# Substitutions in a minibinder against GrpE

The target was protein GrpE from Flavobacteriales: MSENKDMQDENLDMNENLNEKNQVEKPENSEATPSNEDLLAQEKDRYIRLFAEFENYKKRTSREKMDFFQYANQDLMTSMLDVLDDFERALKEIQKNGNEADLKGVELIYSKLKNKLEDKGLKAIEVQPGDDFNVDIHEAITQIPAPSEELKGKVVDVIETGYQLADRVIRFAKVVTGN

The starting design was a 75-residue minibinder: MSDDEDNEAMIALLAEIAKILAEVMKLLRKFMREQGDSSMSPRYMEALEEVFESLVEAAEEVAEEIRRAARRARR

The two are predicted to dock like this:
Amino acid sequence: MSENKDMQDENLDMNENLNEKNQVEKPENSEATPSNEDLLAQEKDRYIRLFAEFENYKKRTSREKMDFFQYANQDLMTSMLDVLDDFERALKEIQKNGNEADLKGVELIYSKLKNKLEDKGLKAIEVQPGDDFNVDIHEAITQIPAPSEELKGKVVDVIETGYQLADRVIRFAKVVTGN
Amino acid sequence: MSDDEDNEAMIALLAEIAKILAEVMKLLRKFMREQGDSSMSPRYMEALEEVFESLVEAAEEVAEEIRRAARRARR
Repeated sequence: MSENKDMQDENLDMNENLNEKNQVEKPENSEATPSNEDLLAQEKDRYIRLFAEFENYKKRTSREKMDFFQYANQDLMTSMLDVLDDFERALKEIQKNGNEADLKGVELIYSKLKNKLEDKGLKAIEVQPGDDFNVDIHEAITQIPAPSEELKGKVVDVIETGYQLADRVIRFAKVVTGN
Repeated sequence: MSDDEDNEAMIALLAEIAKILAEVMKLLRKFMREQGDSSMSPRYMEALEEVFESLVEAAEEVAEEIRRAARRARR
């Protein structure tokens, strides 16, 4: 009963616009130039094989708190943080060049990922302009004259979101402080 | 002897992460397809494509770690 792959086949014609201009020809060009529908089909096939292999090795874990820290390596952590950073970049771009419905749509997807990773112990370091600078979780990359008196000695801008894994800082939030 | 139980727990957690990534990829791909019918800013569509590629790369890293753990369990 694994037939969700018909979604890829049924959507080949619609996915042309998602490709935008990555290919200038119709999707039935088979193997001469990789098309987005070919790449999506390969990705779906990888997920199906991965899931089948997972079922062979699956083990029920106890209700003990399971966190990402035990099993994350450097490459995996980098890839996960890249996803989160790219989502934040996309959300900023939609705020500038999109509409509110699109922003909400992508925000819901981002929040789903973020919440699921939070359940596994990966948490963003929450920081916003006006917060006190905290050396334990923030890194000041520069100082600028405070835009207002109330921002002197405080965070003025957040350049890069930091993350904690099970209360261990894995990446400091990079901020600009006011002086 | 071997840490078969640790490998199995690691594989189970990694598979949960792979499932989360796959669900997010499905949602994002659906969103991007629906936007292809509207005139969309090329810049934000490009940013969403970068997110999708990053999701694929993360899923491949998870898959690689699962394969490594499965090979160790075979020994």

Every structure and binding effect described here was computed rather than measured.

1. The first mutant combined Y44W, E50Q and V51A in the binder's second helix, and was predicted to bind more potently than the starting design. Tryptophan at 44 gave up tyrosine's hydrogen bond to target D102 but still lay against E93, I94 and D102, and it reached N97 in place of G98. Q50 lost a salt bridge to target R89, but also removed a negative charge from beside D86. A51 kept valine's contacts with target D86 and F87, while the binder shifted and its I17, L48 and L55 gained packing. A closer fit and less repulsion may both have helped, though no single substitution could be credited. This mutant became the working design.

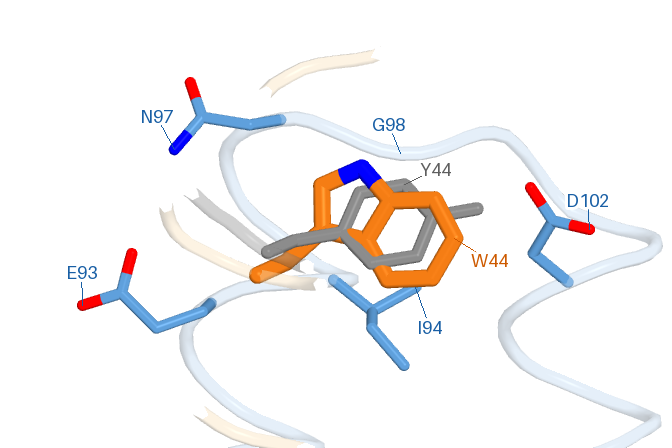
Y44W is shown with the old side chain in gray, the new one in orange, and target residues E93, I94, N97, G98 and D102 in blue. These views use one predicted model apiece and draw its polar contacts as dashes; some don't hold up in repeat predictions, and the text doesn't count them.

2. The model suggested that E16F, in the first helix, left affinity lower than that of the working design. Glutamate had formed a salt bridge with target K120. Phenylalanine rested against K116 and K120, but had no charge to pair with either lysine. The added packing apparently did not repay the lost salt bridge, and E16 stayed.

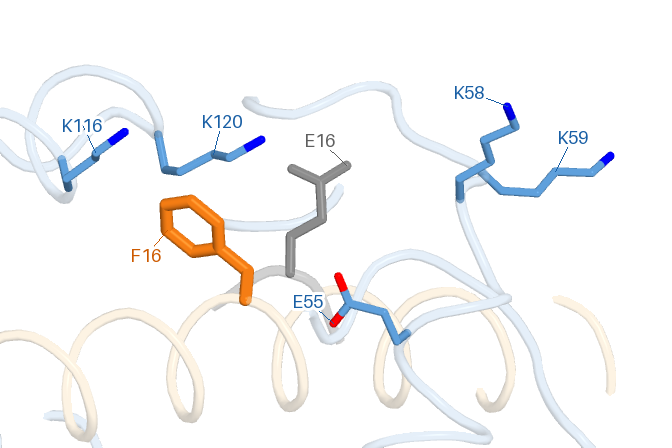
E16F is shown with target residues E55, K58, K59, K116 and K120.

3. The binder was next altered by A51L, and its predicted grip loosened sharply. Leucine touched the same target residues as alanine, D86 and F87, but the binder moved, separating its L48 from target A90 and its L55 from F87. Both contacts had been gained in the first mutant. The larger side chain probably propped the second helix away from the target, and the working design kept alanine.

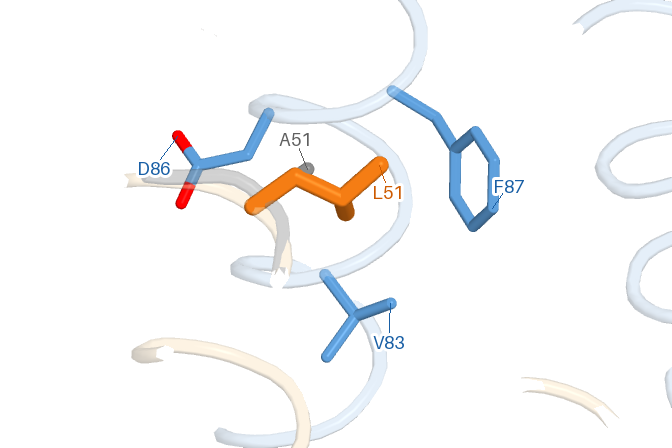
A51L is shown near target V83, D86 and F87, with the old binder laid onto the new pose.

4. The combination of E16R, S41L and S54I was predicted to be strongly affinity-reducing. The model could not place this mutant reliably, so only the old contacts offered clues. Arginine put a positive charge where E16 had paired with target K120, and isoleucine removed the hydroxyl through which S54 had hydrogen-bonded to target D86. The binder's loop residue S41 had made no lasting contact. Either polar loss could have mattered, and all three substitutions were dropped.

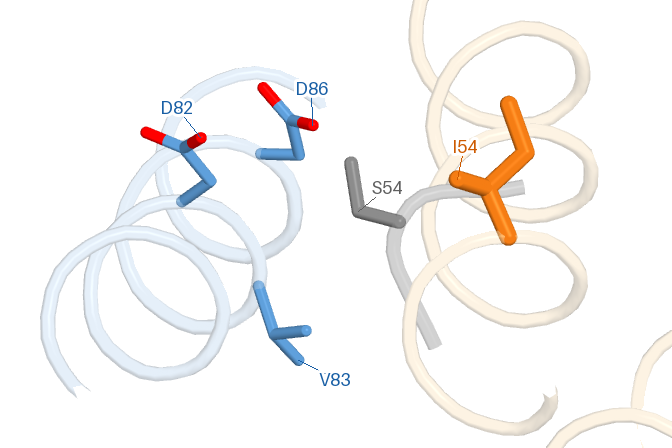
S54I is shown near target D82, V83 and D86, with the mutant laid onto the earlier design's pose.

5. L27Y, in the first helix, rendered the binder about as potent as the working design in the prediction. Tyrosine lay against target I109 and K112 just as leucine had, and the binder's neighboring L28 picked up a contact with I109. The site seemed to have room for an aromatic ring without rewarding it, so L27 was retained.

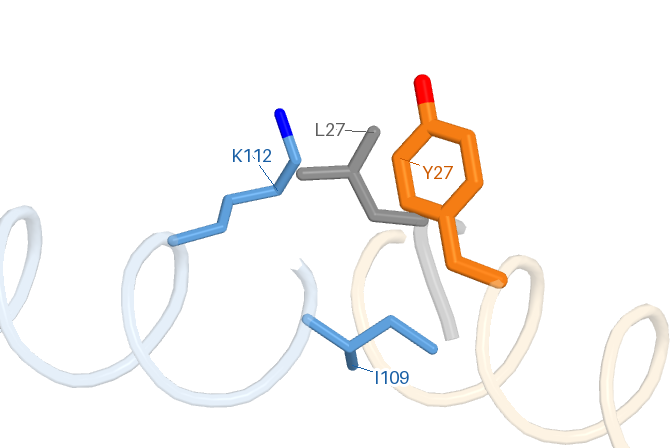
L27Y is shown with target residues I109 and K112.

6. According to the model, E8L, I17A and A63V together left affinity lower than before. In the first helix, I17 had packed against target F69 and M80, whereas alanine only grazed M80, and L8 lost the contact that E8 had made with target Y57. In the second helix, V63 gained a contact with target Y47. Trimming a hydrophobic side chain at 17 was a plausible cause of the decline, though it was never tested alone. The mutant was set aside.

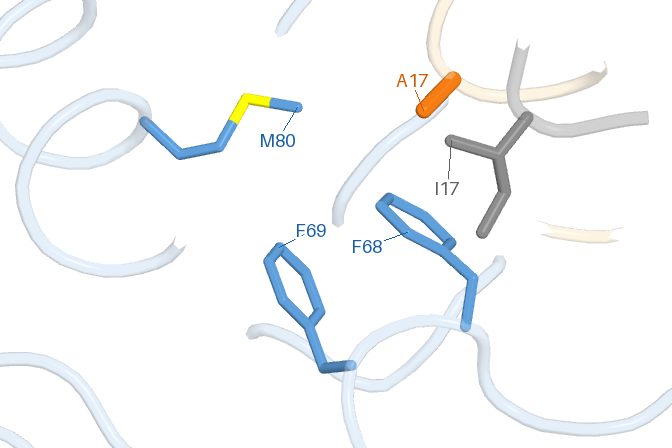
I17A is shown with target residues F68, F69 and M80.

7. With L55I in the second helix, the binder's computed grip loosened. Isoleucine met the same target residues as leucine, V83 and F87, so the local contacts did not explain the result. The binder did shift, and its E23 no longer packed against target K112. Branching closer to the backbone may have fitted this hydrophobic patch less comfortably, and leucine stayed.

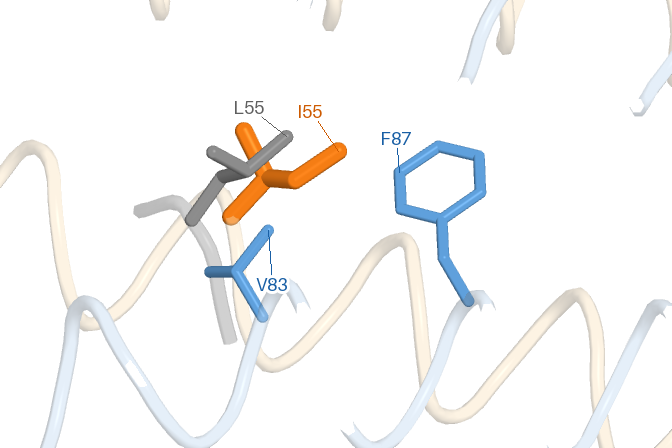
L55I is shown with target residues V83 and F87.

8. L48Y, E53P and V56Q, all in the second helix, came out of the prediction as strongly affinity-reducing. No dependable bound arrangement emerged. L48 had nestled against target A90 and V106, while E53 and V56 had no regular partners on the target. Tyrosine may have been too bulky, and proline, which lacks the backbone hydrogen that helical bonding needs, may have distorted the helix. None of the three was kept.

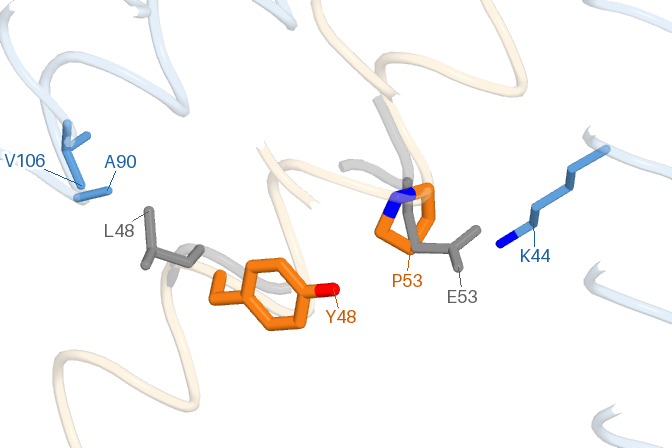
L48Y and E53P are shown with target K44, A90 and V106, with the mutant laid onto the earlier design's pose.

9. F31M, in the first helix, was predicted to render the binder far less potent. Phenylalanine had covered target D102, G105 and V106, and with methionine the model no longer settled on a binding position. Glycine leaves a shallow hollow on a helix, and a rigid, flat ring probably filled the one at G105 better than a flexible chain could. F31 remained.

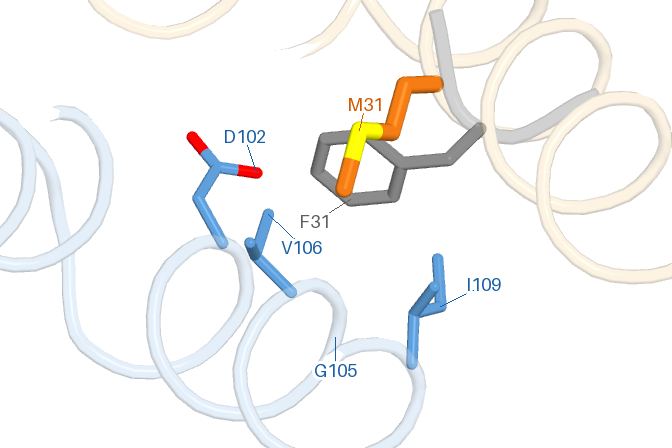
F31M is shown near target D102, G105, V106 and I109, with the mutant laid onto the earlier design's pose.

10. The model suggested that L21W left affinity much lower than before. Leucine, in the first helix, had made a hydrophobic contact with target M80, and the mutant's placement was too uncertain to yield new contacts. Since tryptophan is also hydrophobic, its size and shape were the likelier problem. The working design kept L21.

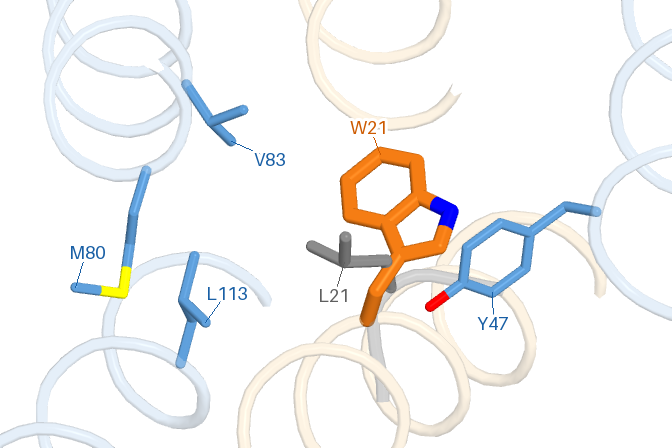
L21W is shown with target residues Y47, M80, V83 and L113.

11. The binder was then altered by M10K, early in the first helix, and its predicted grip tightened. Methionine had leaned on target F68, whereas lysine found no consistent partner, and the binder's I17 also lost its contact with target M80. These losses did not account for the gain. One possibility was that lysine suited a partly exposed position near the binder's acidic N-terminus. M10K was carried forward into the working design.

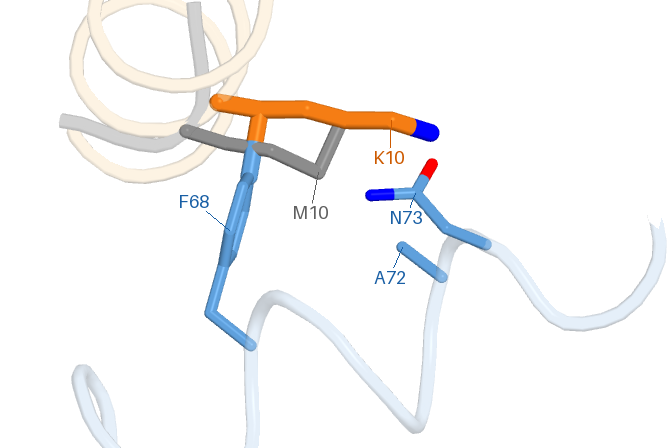
M10K is shown with target residues F68, A72 and N73.

12. D6E, L14E and F31V, all in the first helix, were together computed to be strongly affinity-reducing. Valine only brushed target V106 and I109, where phenylalanine had spread over D102, G105 and V106. The other two sites were marginal, with E6 just reaching target F69 and E14, like L14, just reaching L76. The second helix also lost packing against target D75 and S79. Given the F31M result, the missing ring was the leading suspect, and the mutant was dropped.

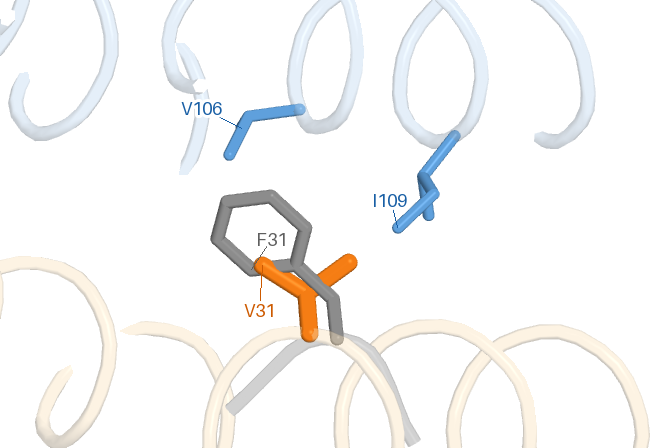
F31V is shown near target V106 and I109, with the old binder laid onto the new pose.

13. K10F, L28Y and A58P were expected to render the binder far less potent than the working design. The model gave no trustworthy complex. Beforehand, K10 had lacked a stable contact, L28 had skimmed target F87 and I109, and A58 had sat against target S79. Proline could have bent the second helix right at the interface, and tyrosine could have crowded position 28, but their effects could not be separated. The working design was unchanged.

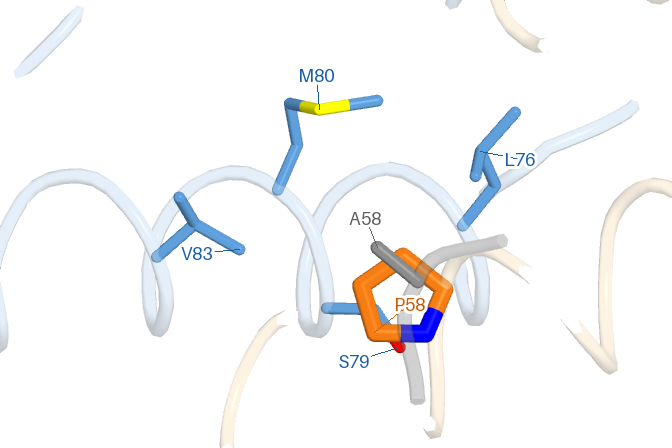
A58P is shown near target L76, S79, M80 and V83, with the mutant laid onto the earlier design's pose.

14. In the model, L14E, A22G and S38R left affinity about where it was. In the binder's loop, R38 formed a salt bridge with target D102, where serine had made no lasting contact. E14 stayed at the fringe of target L76, and position 22 engaged the target neither before nor after. As the binder shifted, its first helix gained packing and its second lost some. The new salt bridge may have been offset by glycine's tendency to weaken a helix, and none of the three was adopted.

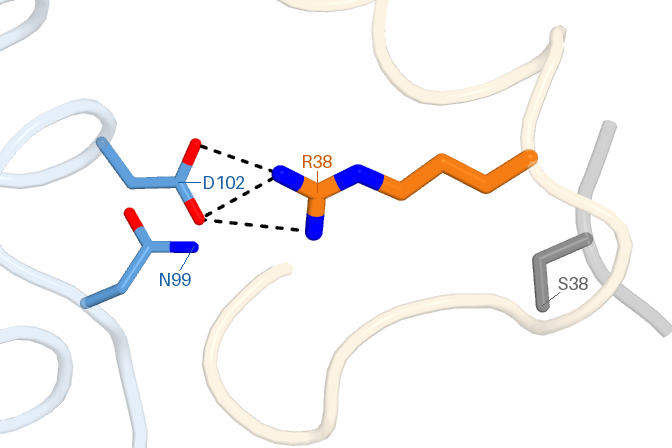
S38R is shown near target N99 and D102, with the old binder laid onto the new pose.

15. With A51T, the binder's modelled grip loosened. Threonine kept alanine's contacts with target D86 and F87 and added a hydrogen bond to the backbone of D86. The binder also moved, gaining contacts with target F51, F54 and Y57 and losing packing against D75, so the contacts alone did not explain the decline. Taken with A51L, the result suggested that this position suited a very small side chain, and alanine stayed.

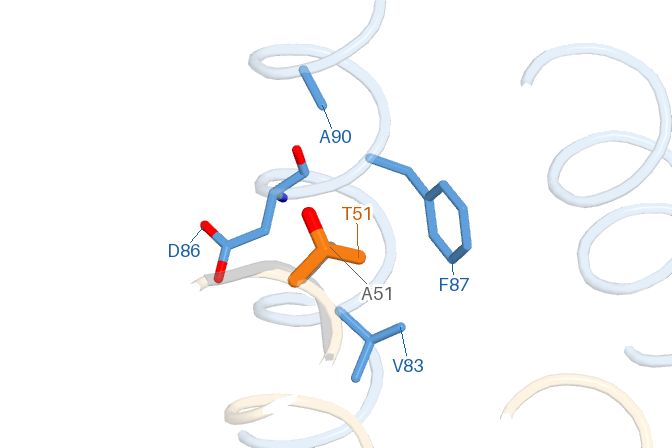
A51T is shown near target V83, D86, F87 and A90, with the old binder laid onto the new pose.

16. L48T, in the second helix, was predicted to be affinity-reducing. Leucine had reached across to target V106, while the shorter, more polar threonine made only glancing contact with A90 and I94. It probably left a hydrophobic space underfilled, and L48 was kept.

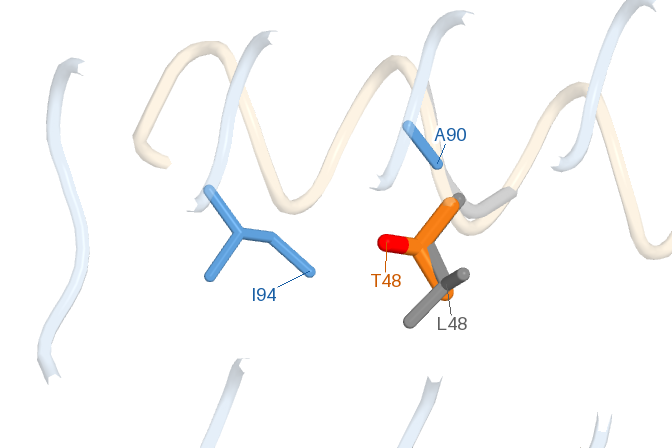
L48T is shown near target A90 and I94, with the old binder laid onto the new pose.

The best design overall was mutant 11, which carried M10K, Y44W, E50Q and V51A. It had a confidently modelled interface and was predicted to bind better than the start.

Its sequence was: MSDDEDNEAKIALLAEIAKILAEVMKLLRKFMREQGDSSMSPRWMEALEQAFESLVEAAEEVAEEIRRAARRARR

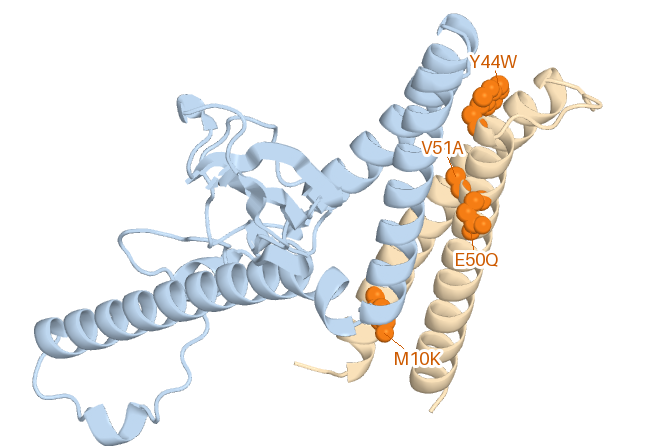
The final complex is shown with the target in pale blue, the binder in pale orange, and the side chains that differ from the start as orange spheres.

Against this target, the predictions favored two helices with closely fitted hydrophobic side chains. On the binder's first helix, that meant leucine at 21 against target M80, valine at 24 against F87 and L113, and a phenylalanine ring at 31 over D102, G105 and V106. Position 27 accepted leucine or tyrosine. On the second helix, they favored leucine at 48 against target V106, a small alanine at 51 against D86 and F87, and leucine at 55 against V83 and F87. The binder's broad W44 and uncharged Q50 also belonged to the favored design, although their individual contributions were unresolved.

Around that core, the best model paired binder E16 with target K120, E23 with K112, and S54 with D86, with the clearest evidence for the acid at 16. Lysine was preferred to methionine at binder position 10 despite having no steady partner. The predictions argued against extra bulk at 21 or 51, losing the ring at 31, a short polar residue at 48 and isoleucine at 55, and, less directly, against proline in the second helix. They favored preserving the fit of the core, since an added hydrogen bond or salt bridge did not guarantee better predicted binding.